# Designing a minibinder against a BON domain-containing protein

The target was a BON domain-containing protein from the Pseudomonas syringae group.

Target sequence: MDLIGWNTISPDQAIQVKVQHGRVTLEGDVQWQYQKEAAQKAINTLAGVAGLDNRLIVRPETACLDIKTLIEQALARSSELDASKIRVTAEGNQVRLEGYVHRWRERQAVEHAAWAVPGVKNVDNHLLIN

Starting binder sequence: SPEAELMASISKEVFERFKERVEEKGYDPAEVADMGSPLYEDLLELAREIVEKKLKDLGYSDEFIEVIAAVLAPFVQLRYIEYLASQ

Predicted starting complex, target first:
Amino acid sequence: MDLIGWNTISPDQAIQVKVQHGRVTLEGDVQWQYQKEAAQKAINTLAGVAGLDNRLIVRPETACLDIKTLIEQALARSSELDASKIRVTAEGNQVRLEGYVHRWRERQAVEHAAWAVPGVKNVDNHLLIN
Amino acid sequence: SPEAELMASISKEVFERFKERVEEKGYDPAEVADMGSPLYEDLLELAREIVEKKLKDLGYSDEFIEVIAAVLAPFVQLRYIEYLASQ
């Protein structure tokens, strides 16, 4: 049986990974749903894994109603983005991104900011590269 | 704990080496968001390489090393995306 743990973001947000007889157990806290899902998807693609018990708890620091604010704050930190050209619409668990960015990297950075928000289940990225 | 410090060191090394790899190979950094992309596959391989280097001599199995690398890669991916957004 092999076991290791580490802190992801803060001292009170840690995960542990255990492997025993090809069965993987994940325990602990993550900030975002996509982290839990990405870990699960990555492990499910490994040959030799007989099973996965994903016990990760999504424990967000910020409520979902801050989606637009979080993206705008990230955009404001970038001198290369014109945040006034990007519109974020959130409806339930769905996020729609519209407007213009200068580079493909920026398009994906905005989308990842949206996916990072707790409770987001779909991101519809309509950003255009101008 | 010694294990948490080791994993923090591994995570930092993967992140820094990945940042260099993106620049060296000229990948579009936005592709890291796609877990099926060649860039993400490079991240996963780099994570494997570094995790193996640090954990194998401590007696961890090859199976465990694969699992740790697979779990670690998405967290480094997030750190890198946040780094890009902060530039």
């Amino acid at each position: 049986m092999d076991l290791i743990g580490w802190n992801t973001i803060s001292p009170d947000q840690a995960i542990q990974v255990k492997v025993q007889h090809g069965r993987v157990t994940l325990e602990g806290d993550v900030q975002w749903q996509y982290q839990k899902e990405a870990a699960q998807k990555a492990i499910n693609t490994l040959a030799g894994v007989a099973g996965l018990d994903n016990r990760l708890i999504v424990r967000p620091e910020t409520a979902c109603l801050d989606i637009k604010t979080l993206i705008e704050q990230a955009l404001a930190r970038s001198s290369e983005l014109d945040a006034s050209k990007i519109r974020v619409t959130a409806e339930g668990n769905q996020v729609r991104l519209e407007g213009y960015v200068h580079r493909w990297r920026e398009r994906q950075a905005v989308e990842h900011a949206a996916w990072a928000v707790p409770g987001v289940k779909n991101v519809d990225n309509h950003l255009l590269i101008n | 704990s010694p294990e948490a410090e080791l994993m923090a060191s591994i995570s930092k090394e993967v992140f820094e080496r990945f940042k260099e790899r993106v620049e060296e190979k000229g990948y579009d950094p936005a592709e890291v968001a796609d877990m099926g992309s060649p860039l993400y596959e490079d991240l996963l391989e780099l994570a494997r390489e570094i995790v193996e280097k640090k954990l194998k001599d401590l007696g961890y199995s090859d199976e465990f090393i694969e699992v740790i690398a697979a779990v670690l890669a998405p967290f480094v991916q997030l750190r890198y995306i946040e780094y890009l957004a902060s530039q």

All structures and binding effects described here were predicted by computation, and none was measured.

## 1. Leu55→Lys and Ile81→Val

In the binder, Leu55 of helix 3 packed against target Ile4, and Ile81 of helix 4 against target His112. The substitutions were predicted to make binding plainly worse, so the starting design remained the parent sequence. No reliable pose emerged. A charge beside Ile4 may have been unfavorable, although the shorter valine could also have contributed.

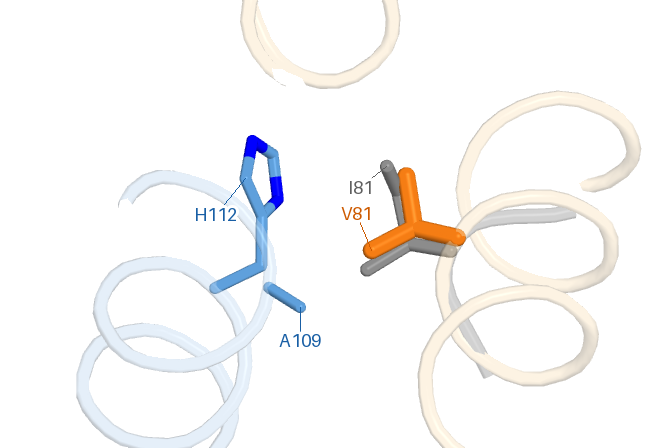
Ile81→Val is laid onto the earlier pose near target Ala109 and His112, with the old side chain gray, the new one orange and target residues blue. In every panel, a dashed line is a polar contact in that particular model; only those that persist from model to model count as bonds in the text.

## 2. Ala4→Asn and Leu72→Met

Binder Ala4, in helix 1, grazed target Gly5, Trp6 and Asn7, while Leu72, in helix 4, brushed Trp6. Once both were replaced, the modelled binder bound more tightly, and this variant became the parent sequence. Asn4 hydrogen-bonded to the backbone of target Asn7, Met72 remained marginal, and binder Ala33 left target His112. The new bond, which a methyl side chain cannot form, was the likeliest benefit, though neither substitution was tested alone.

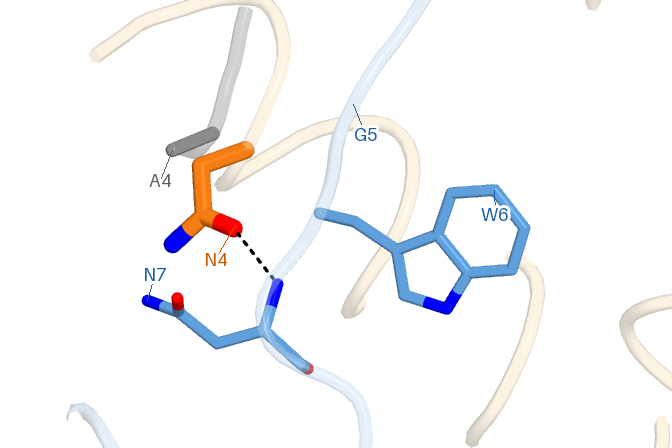
Ala4→Asn is shown beside target Gly5, Trp6 and Asn7.

## 3. Leu84→Val

Binder Leu84, late in helix 4, had no steady target contact. Following its replacement, predicted binding was about as strong as before, and the parent sequence was kept. Valine likewise found no partner. Elsewhere, binder Glu31 formed a salt bridge with target Arg105 while binder Asp28 approached the like-charged target Glu80, effects that may have cancelled.

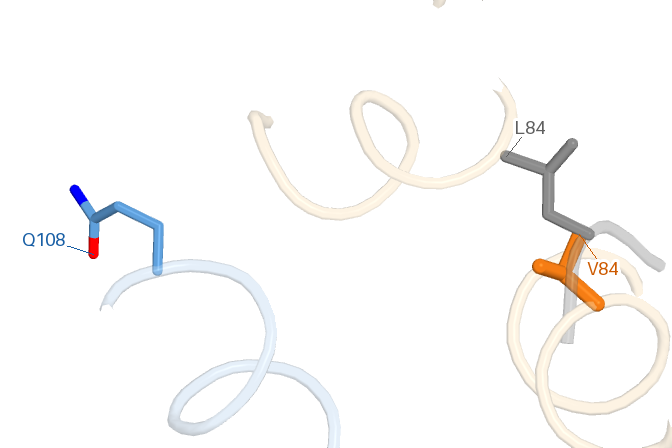
Leu84→Val is shown near target Gln108.

## 4. Ala33→Tyr, Leu55→Ile and Glu63→Gln

Binder Ala33, in helix 2, lacked a steady partner; Leu55 touched target Ile4, and Glu63, in helix 4, touched target Val19. These substitutions produced essentially unaltered predicted binding and were not retained. Tyr33 stayed free and Ile55 lost Ile4, while Gln63 kept Val19 and hydrogen-bonded to the backbone of target Gly48. Gain and loss may have balanced.

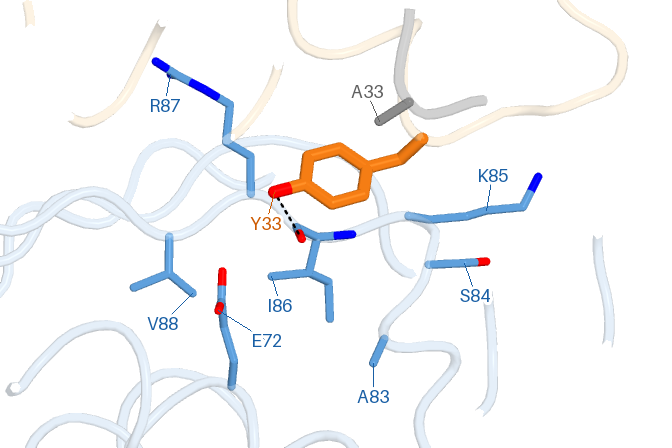
Ala33→Tyr is shown with target Glu72 and the stretch from Ala83 to Val88.

## 5. Met35→Ile and Phe64→Gln

Met35, in a binder loop, rested on target Ala38. Phe64, in helix 4, lay against target Asp2, Leu3, Ile4, Val17 and Val19. The pair was predicted to make binding far worse and was discarded. The variant had no dependable pose, plausibly because a polar amide could not replace an aromatic ring on these largely hydrophobic strands.

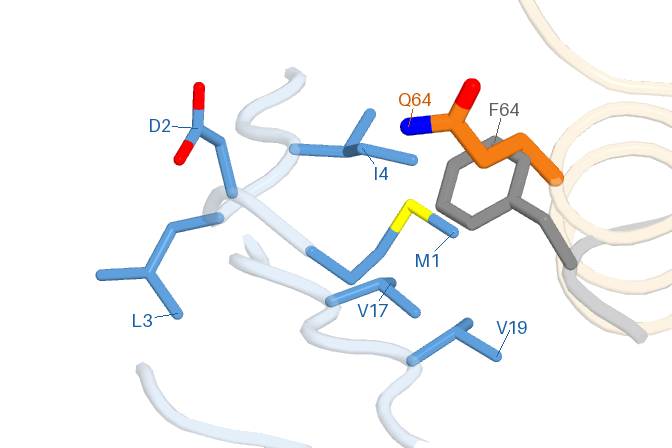
Phe64→Gln is shown among target Met1 to Ile4, Val17 and Val19.

## 6. Glu66→Trp, Pro74→Leu and Phe75→Ser

Along binder helix 4, Glu66 grazed target Leu46, Pro74 met Ala38, and Phe75 contacted Thr8, Ile15, Val30 and Gln35. Once these were replaced, the binder was expected to bind far more loosely, and the parent sequence stood. Docking was uncertain. Serine probably left the phenylalanine's space unfilled, but either bulkier substitution might also have interfered.

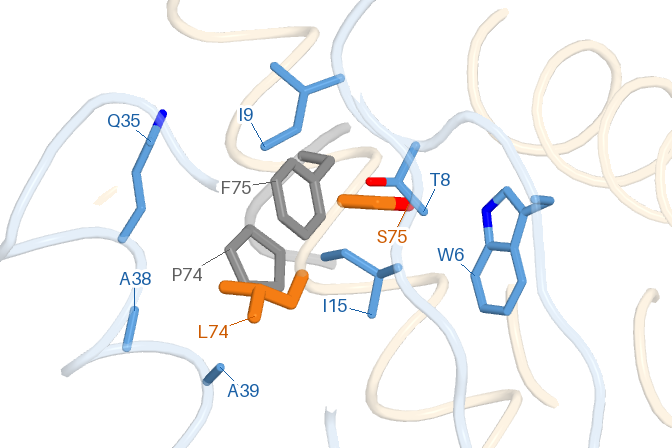
Phe75→Ser and Pro74→Leu are shown near target Trp6, Thr8, Ile15, Gln35 and Ala38.

## 7. Pro29→Arg, Phe64→Gln and Leu84→Ala

Binder Pro29, in helix 2, and Leu84 had no steady partners, whereas Phe64 covered the target strands around Ile4 and Val19. Following these substitutions, predicted binding was much weaker, and none was kept. Again no pose could be trusted. Gln64, shared with variant 5, was the probable cause.

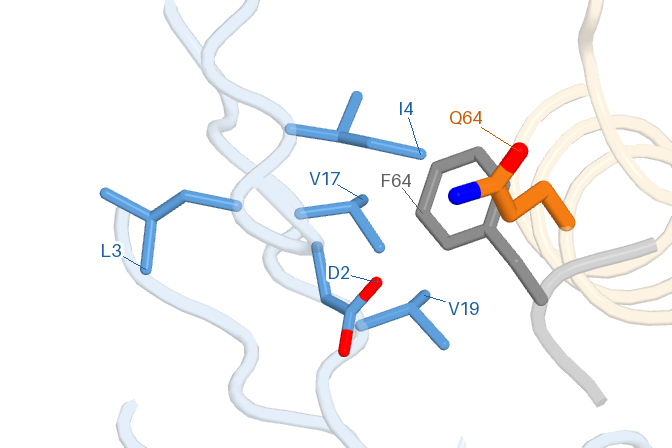
Phe64→Gln is shown against target Asp2, Leu3, Ile4, Val17 and Val19.

## 8. Asp28→Arg, Ala33→Tyr and Gln87→Glu

None of these binder residues, including the loop positions 28 and 87, touched the target consistently. The variant produced roughly unchanged computed binding, leaving the parent sequence in place. Arg28 stayed free, Tyr33 skimmed target Ala109, His112 and Ala113, and Glu87 grazed target Arg77. Such glancing encounters apparently contributed little.

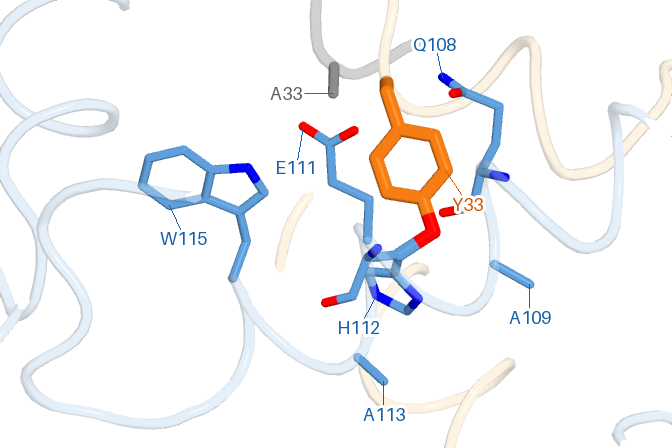
Ala33→Tyr is shown near target Gln108, Ala109, His112 and Ala113.

## 9. Glu63→Leu

Binder Glu63 lay against target Val19. Leucine was predicted to make the binder bind better, and this variant became the parent sequence. Leu63 packed on both Val19 and Gly48. Binder Asn4 also gained target Trp6 and binder Tyr60 gained target Ile4, while binder Ile68 and Val71 lost target Ile4 and Ile43, respectively. A hydrocarbon side chain probably suited this nonpolar patch better than a carboxylate, which is costly to strip of water. The glutamine in variant 4 had brought no gain, albeit alongside other substitutions.

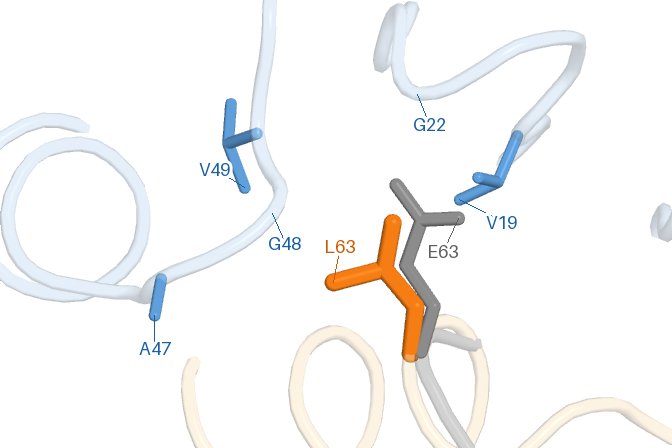
Glu63→Leu is shown near target Val19, Gly22 and Ala47 to Val49, with the old binder laid onto the new pose.

## 10. Met35→Gln and Phe64→Glu

Binder Met35 touched target Ala38, and Phe64 spanned target Asp2 to Ile4, Val17 and Val19. Once both were replaced, the modelled binder held far more loosely, so the variant was dropped. The pose shifted: Glu64 retained only Val19, Gln35 merely brushed target Tyr34 and Ala38, and binder Leu55 left target Ile4. Placing an acid on a hydrophobic patch beside target Asp2 was probably the main penalty.

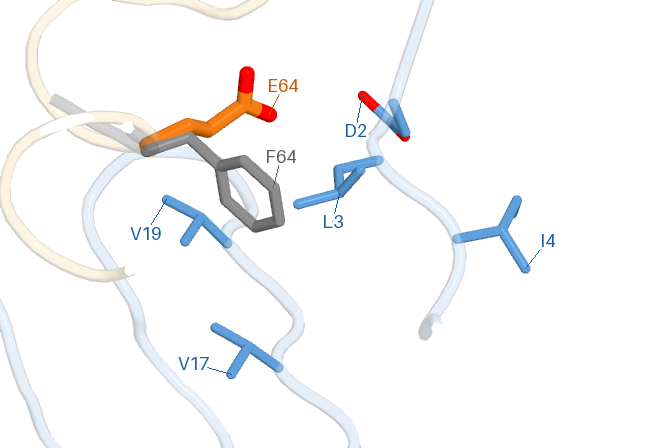
Phe64→Glu is shown beside target Asp2, Leu3, Ile4, Val17 and Val19.

## 11. Ala33→Leu, Phe64→Glu and Leu78→Ser

Binder Ala33 was unengaged, Phe64 occupied its strand patch, and Leu78, in helix 4, touched target Pro118. Following these substitutions, predicted binding was far weaker, and the parent sequence was retained. In a displaced pose, Leu33 met target Ala116 and Val117, Ser78 hydrogen-bonded to target Tyr34 and Gln35, and Glu64 touched target Met1, Ile4 and Val19. Binder Met7 and Leu55 lost Ile4. The new contacts seemingly could not compensate for the missing ring.

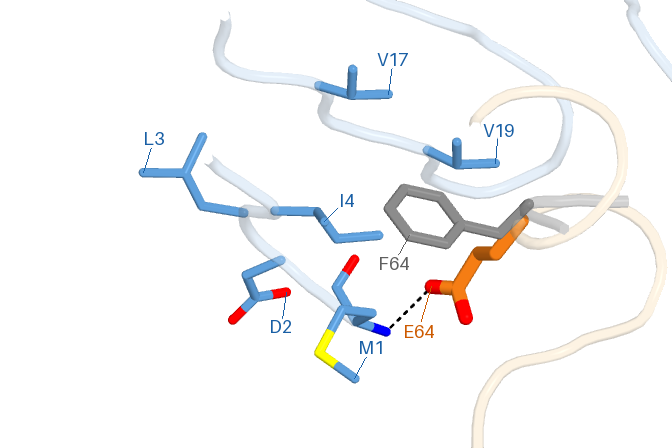
Phe64→Glu is shown among target Met1 to Ile4, Val17 and Val19.

## 12. Ile68→Thr, Pro74→Gln and Phe75→Trp

In helix 4, binder Ile68 contacted target Trp6 and Val17, Pro74 contacted Ala38, and Phe75 contacted Thr8, Ile9, Ile15, Val30 and Gln35. The result was much weaker computed binding, and the variant was set aside. Thr68 only skimmed target Ile4 and Val17, Gln74 kept Ala38, and Trp75 kept just Thr8 and Ile9. Threonine may have been too small and polar, and tryptophan too large to sit as phenylalanine had.

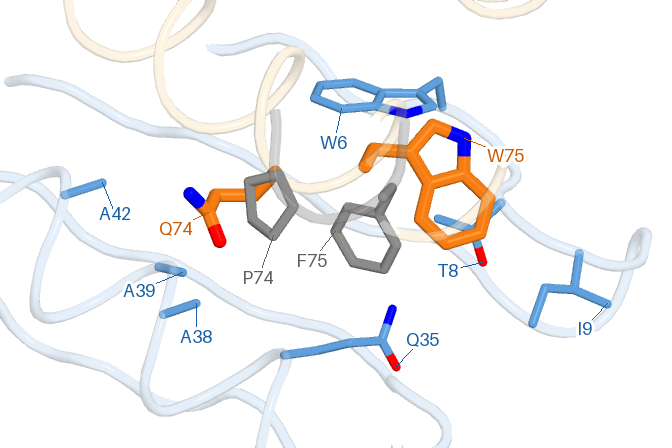
Phe75→Trp and Pro74→Gln are shown near target Trp6, Thr8, Ile9, Gln35 and Ala38.

## 13. Phe64→His and Leu78→Glu

Binder Phe64 covered the patch around target Ile4 and Val17, while Leu78 met target Pro118. These substitutions were predicted to make binding far worse and were not kept. The binder moved, with His64 touching target Gly5 and Val19 and hydrogen-bonding to Asn7, which binder Asn4 no longer held. Glu78 hydrogen-bonded to target Tyr34 and Gln35. A smaller, polar ring appeared to be no substitute for phenylalanine.

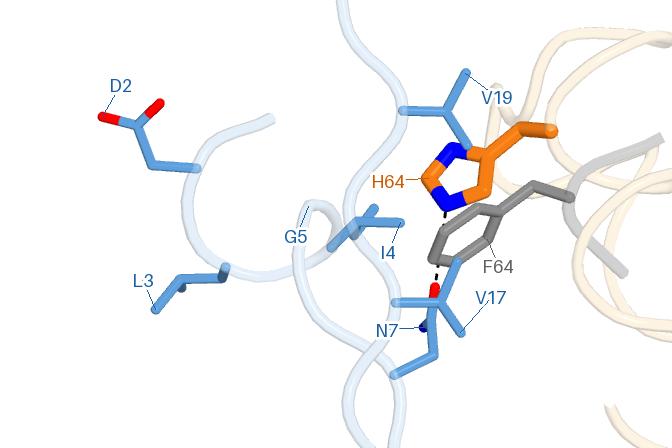
Phe64→His is shown near target Asp2 to Gly5, Asn7, Val17 and Val19.

## 14. Ala33→Ser and Ala85→Ile

Binder Ala33 had no regular partner, and Ala85, late in helix 4, grazed target Leu70. Once both were replaced, the binder was expected to bind much as before, and the parent sequence stayed. Ser33 hydrogen-bonded to the backbone of target Trp115, and Ile85 packed on target Ala74. These peripheral contacts apparently added little.

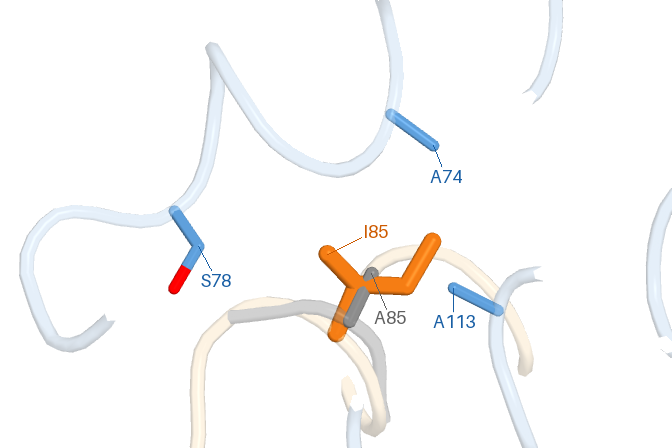
Ala85→Ile is shown near target Ala74, Ser78 and Ala113, with the old binder laid onto the new pose.

## 15. Arg79→Glu

Binder Arg79, in helix 4, made no lasting target contact. Following the charge reversal, predicted binding was about as strong, and the variant was not adopted. Glu79 was equally unengaged, which probably explained the tolerance, although binder Ala33 regained target His112.

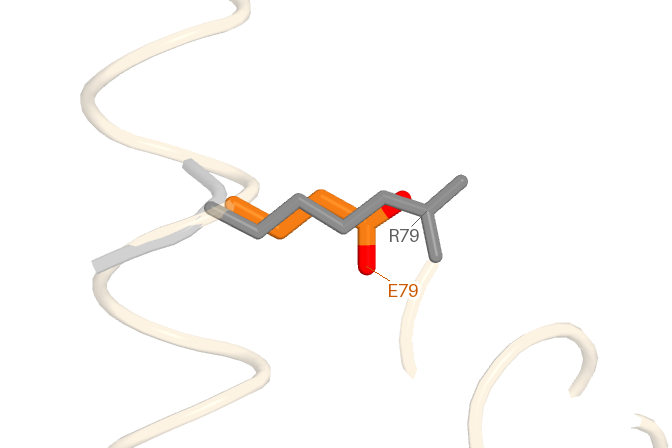
Arg79→Glu is shown with no target residue close enough to be drawn.

## 16. Glu3→Pro and Phe64→Lys

Binder Glu3, in helix 1, brushed target Leu3 to Gly5, and Phe64 filled its usual site. The pair produced far weaker predicted binding and was discarded. In a shifted pose, Pro3 had no steady partner. Lys64 kept target Val19, formed a salt bridge with Asp2 and hydrogen-bonded to the Met1 backbone. Even complementary charge seemed unable to replace hydrophobic packing, though proline may also have disturbed helix 1.

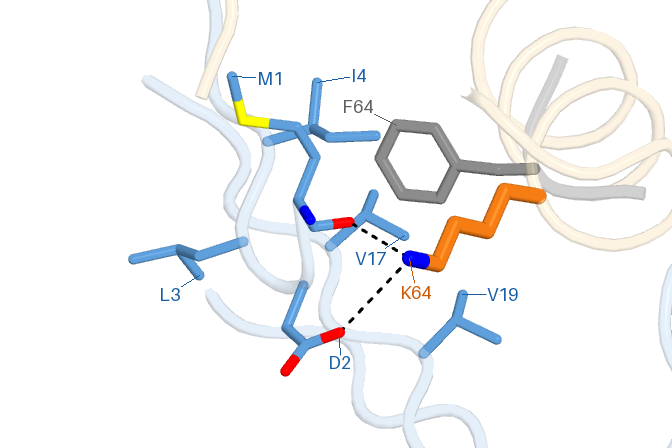
Phe64→Lys is shown beside target Met1 to Ile4, Val17 and Val19.

## 17. Val67→Phe

Binder Val67, in helix 4, nestled against target Val19, Val24 and Ile43. Phenylalanine was predicted to make binding far worse, so valine stayed. No credible pose remained. Since both residues are hydrophobic, the ring was probably too bulky for this site.

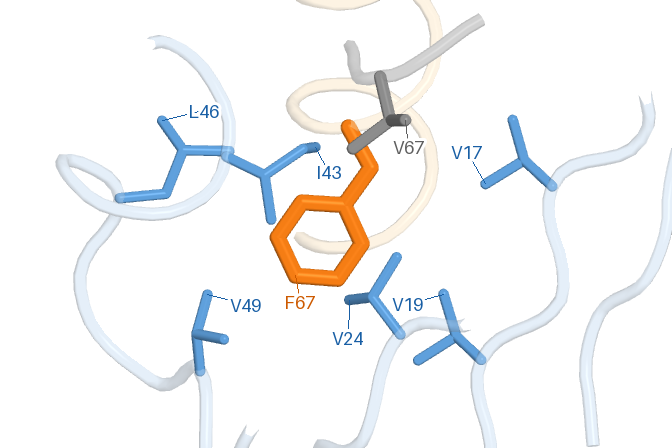
Val67→Phe is shown among target Val17, Val19, Val24, Ile43, Leu46 and Val49.

## 18. Met35→Gln, Leu78→Ser and Arg79→Glu

Binder Met35 touched target Ala38, Leu78 touched target Pro118, and Arg79 was free. Once all were replaced, the modelled binder bound more tightly, and the variant became the parent sequence. Gln35 hydrogen-bonded to the backbone of target Tyr34, Ser78 bonded to target Tyr34 and Gln35, and Glu79 remained free. The new bonds probably supplied the gain, since Arg79→Glu alone had been neutral, but their shares could not be separated. This also pointed to Glu64, rather than Gln35 or Ser78, as the liability in variants 10 and 11.

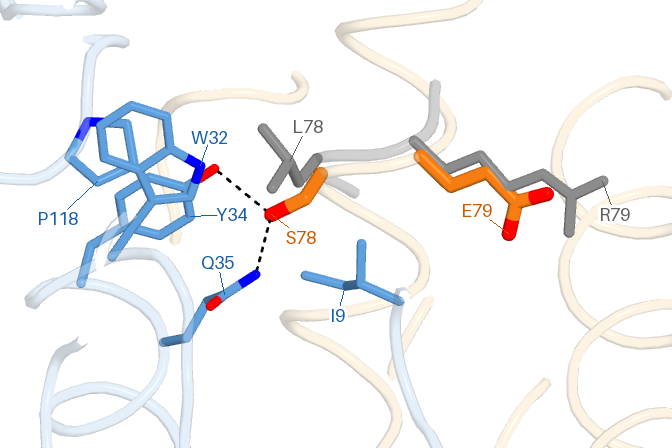
Leu78→Ser and Arg79→Glu are shown near target Ile9, Trp32, Tyr34, Gln35 and Pro118.

## The final design and the target's preferences

Variant 18 was the best overall, with a confidently modelled interface and far better predicted binding than the starting design. It carried Ala4→Asn, Met35→Gln, Glu63→Leu, Leu72→Met, Leu78→Ser and Arg79→Glu.

Final binder sequence: SPENELMASISKEVFERFKERVEEKGYDPAEVADQGSPLYEDLLELAREIVEKKLKDLGYSDLFIEVIAAVMAPFVQSEYIEYLASQ

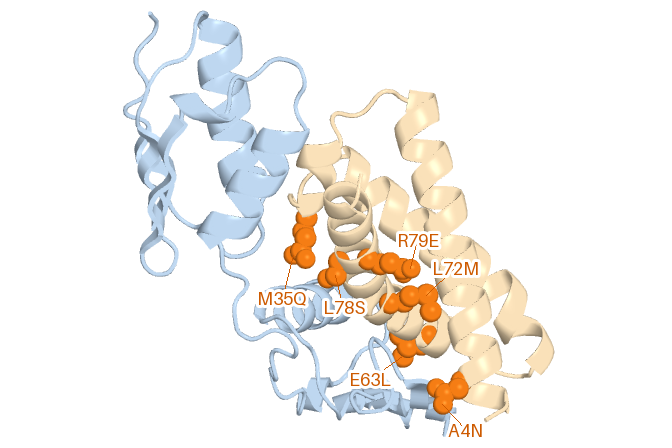
The final complex is shown with the target pale blue, the binder pale orange and the side chains that differ from the start as orange spheres.

The predictions favored a closely fitted hydrophobic face on binder helix 4: leucine at 63 against target Val19, Leu46 and Gly48; phenylalanine at 64 over the target strands; and compact valine at 67. Binder Ile68, Val71, Pro74 and Phe75 extended this face, although none was varied alone. Around it, the models favored hydrogen-bonding side chains, with Asn4 reaching target Asn7, and Gln35 and Ser78 reaching the polar patch at target Tyr34 and Gln35.

The predictions argued against polar or charged residues at binder position 64, a large ring at 67 and, less certainly, replacing Phe75 or putting a charge at 55. Changes at the outlying binder positions 28, 33, 84, 85 and 87 offered no clear predicted gain.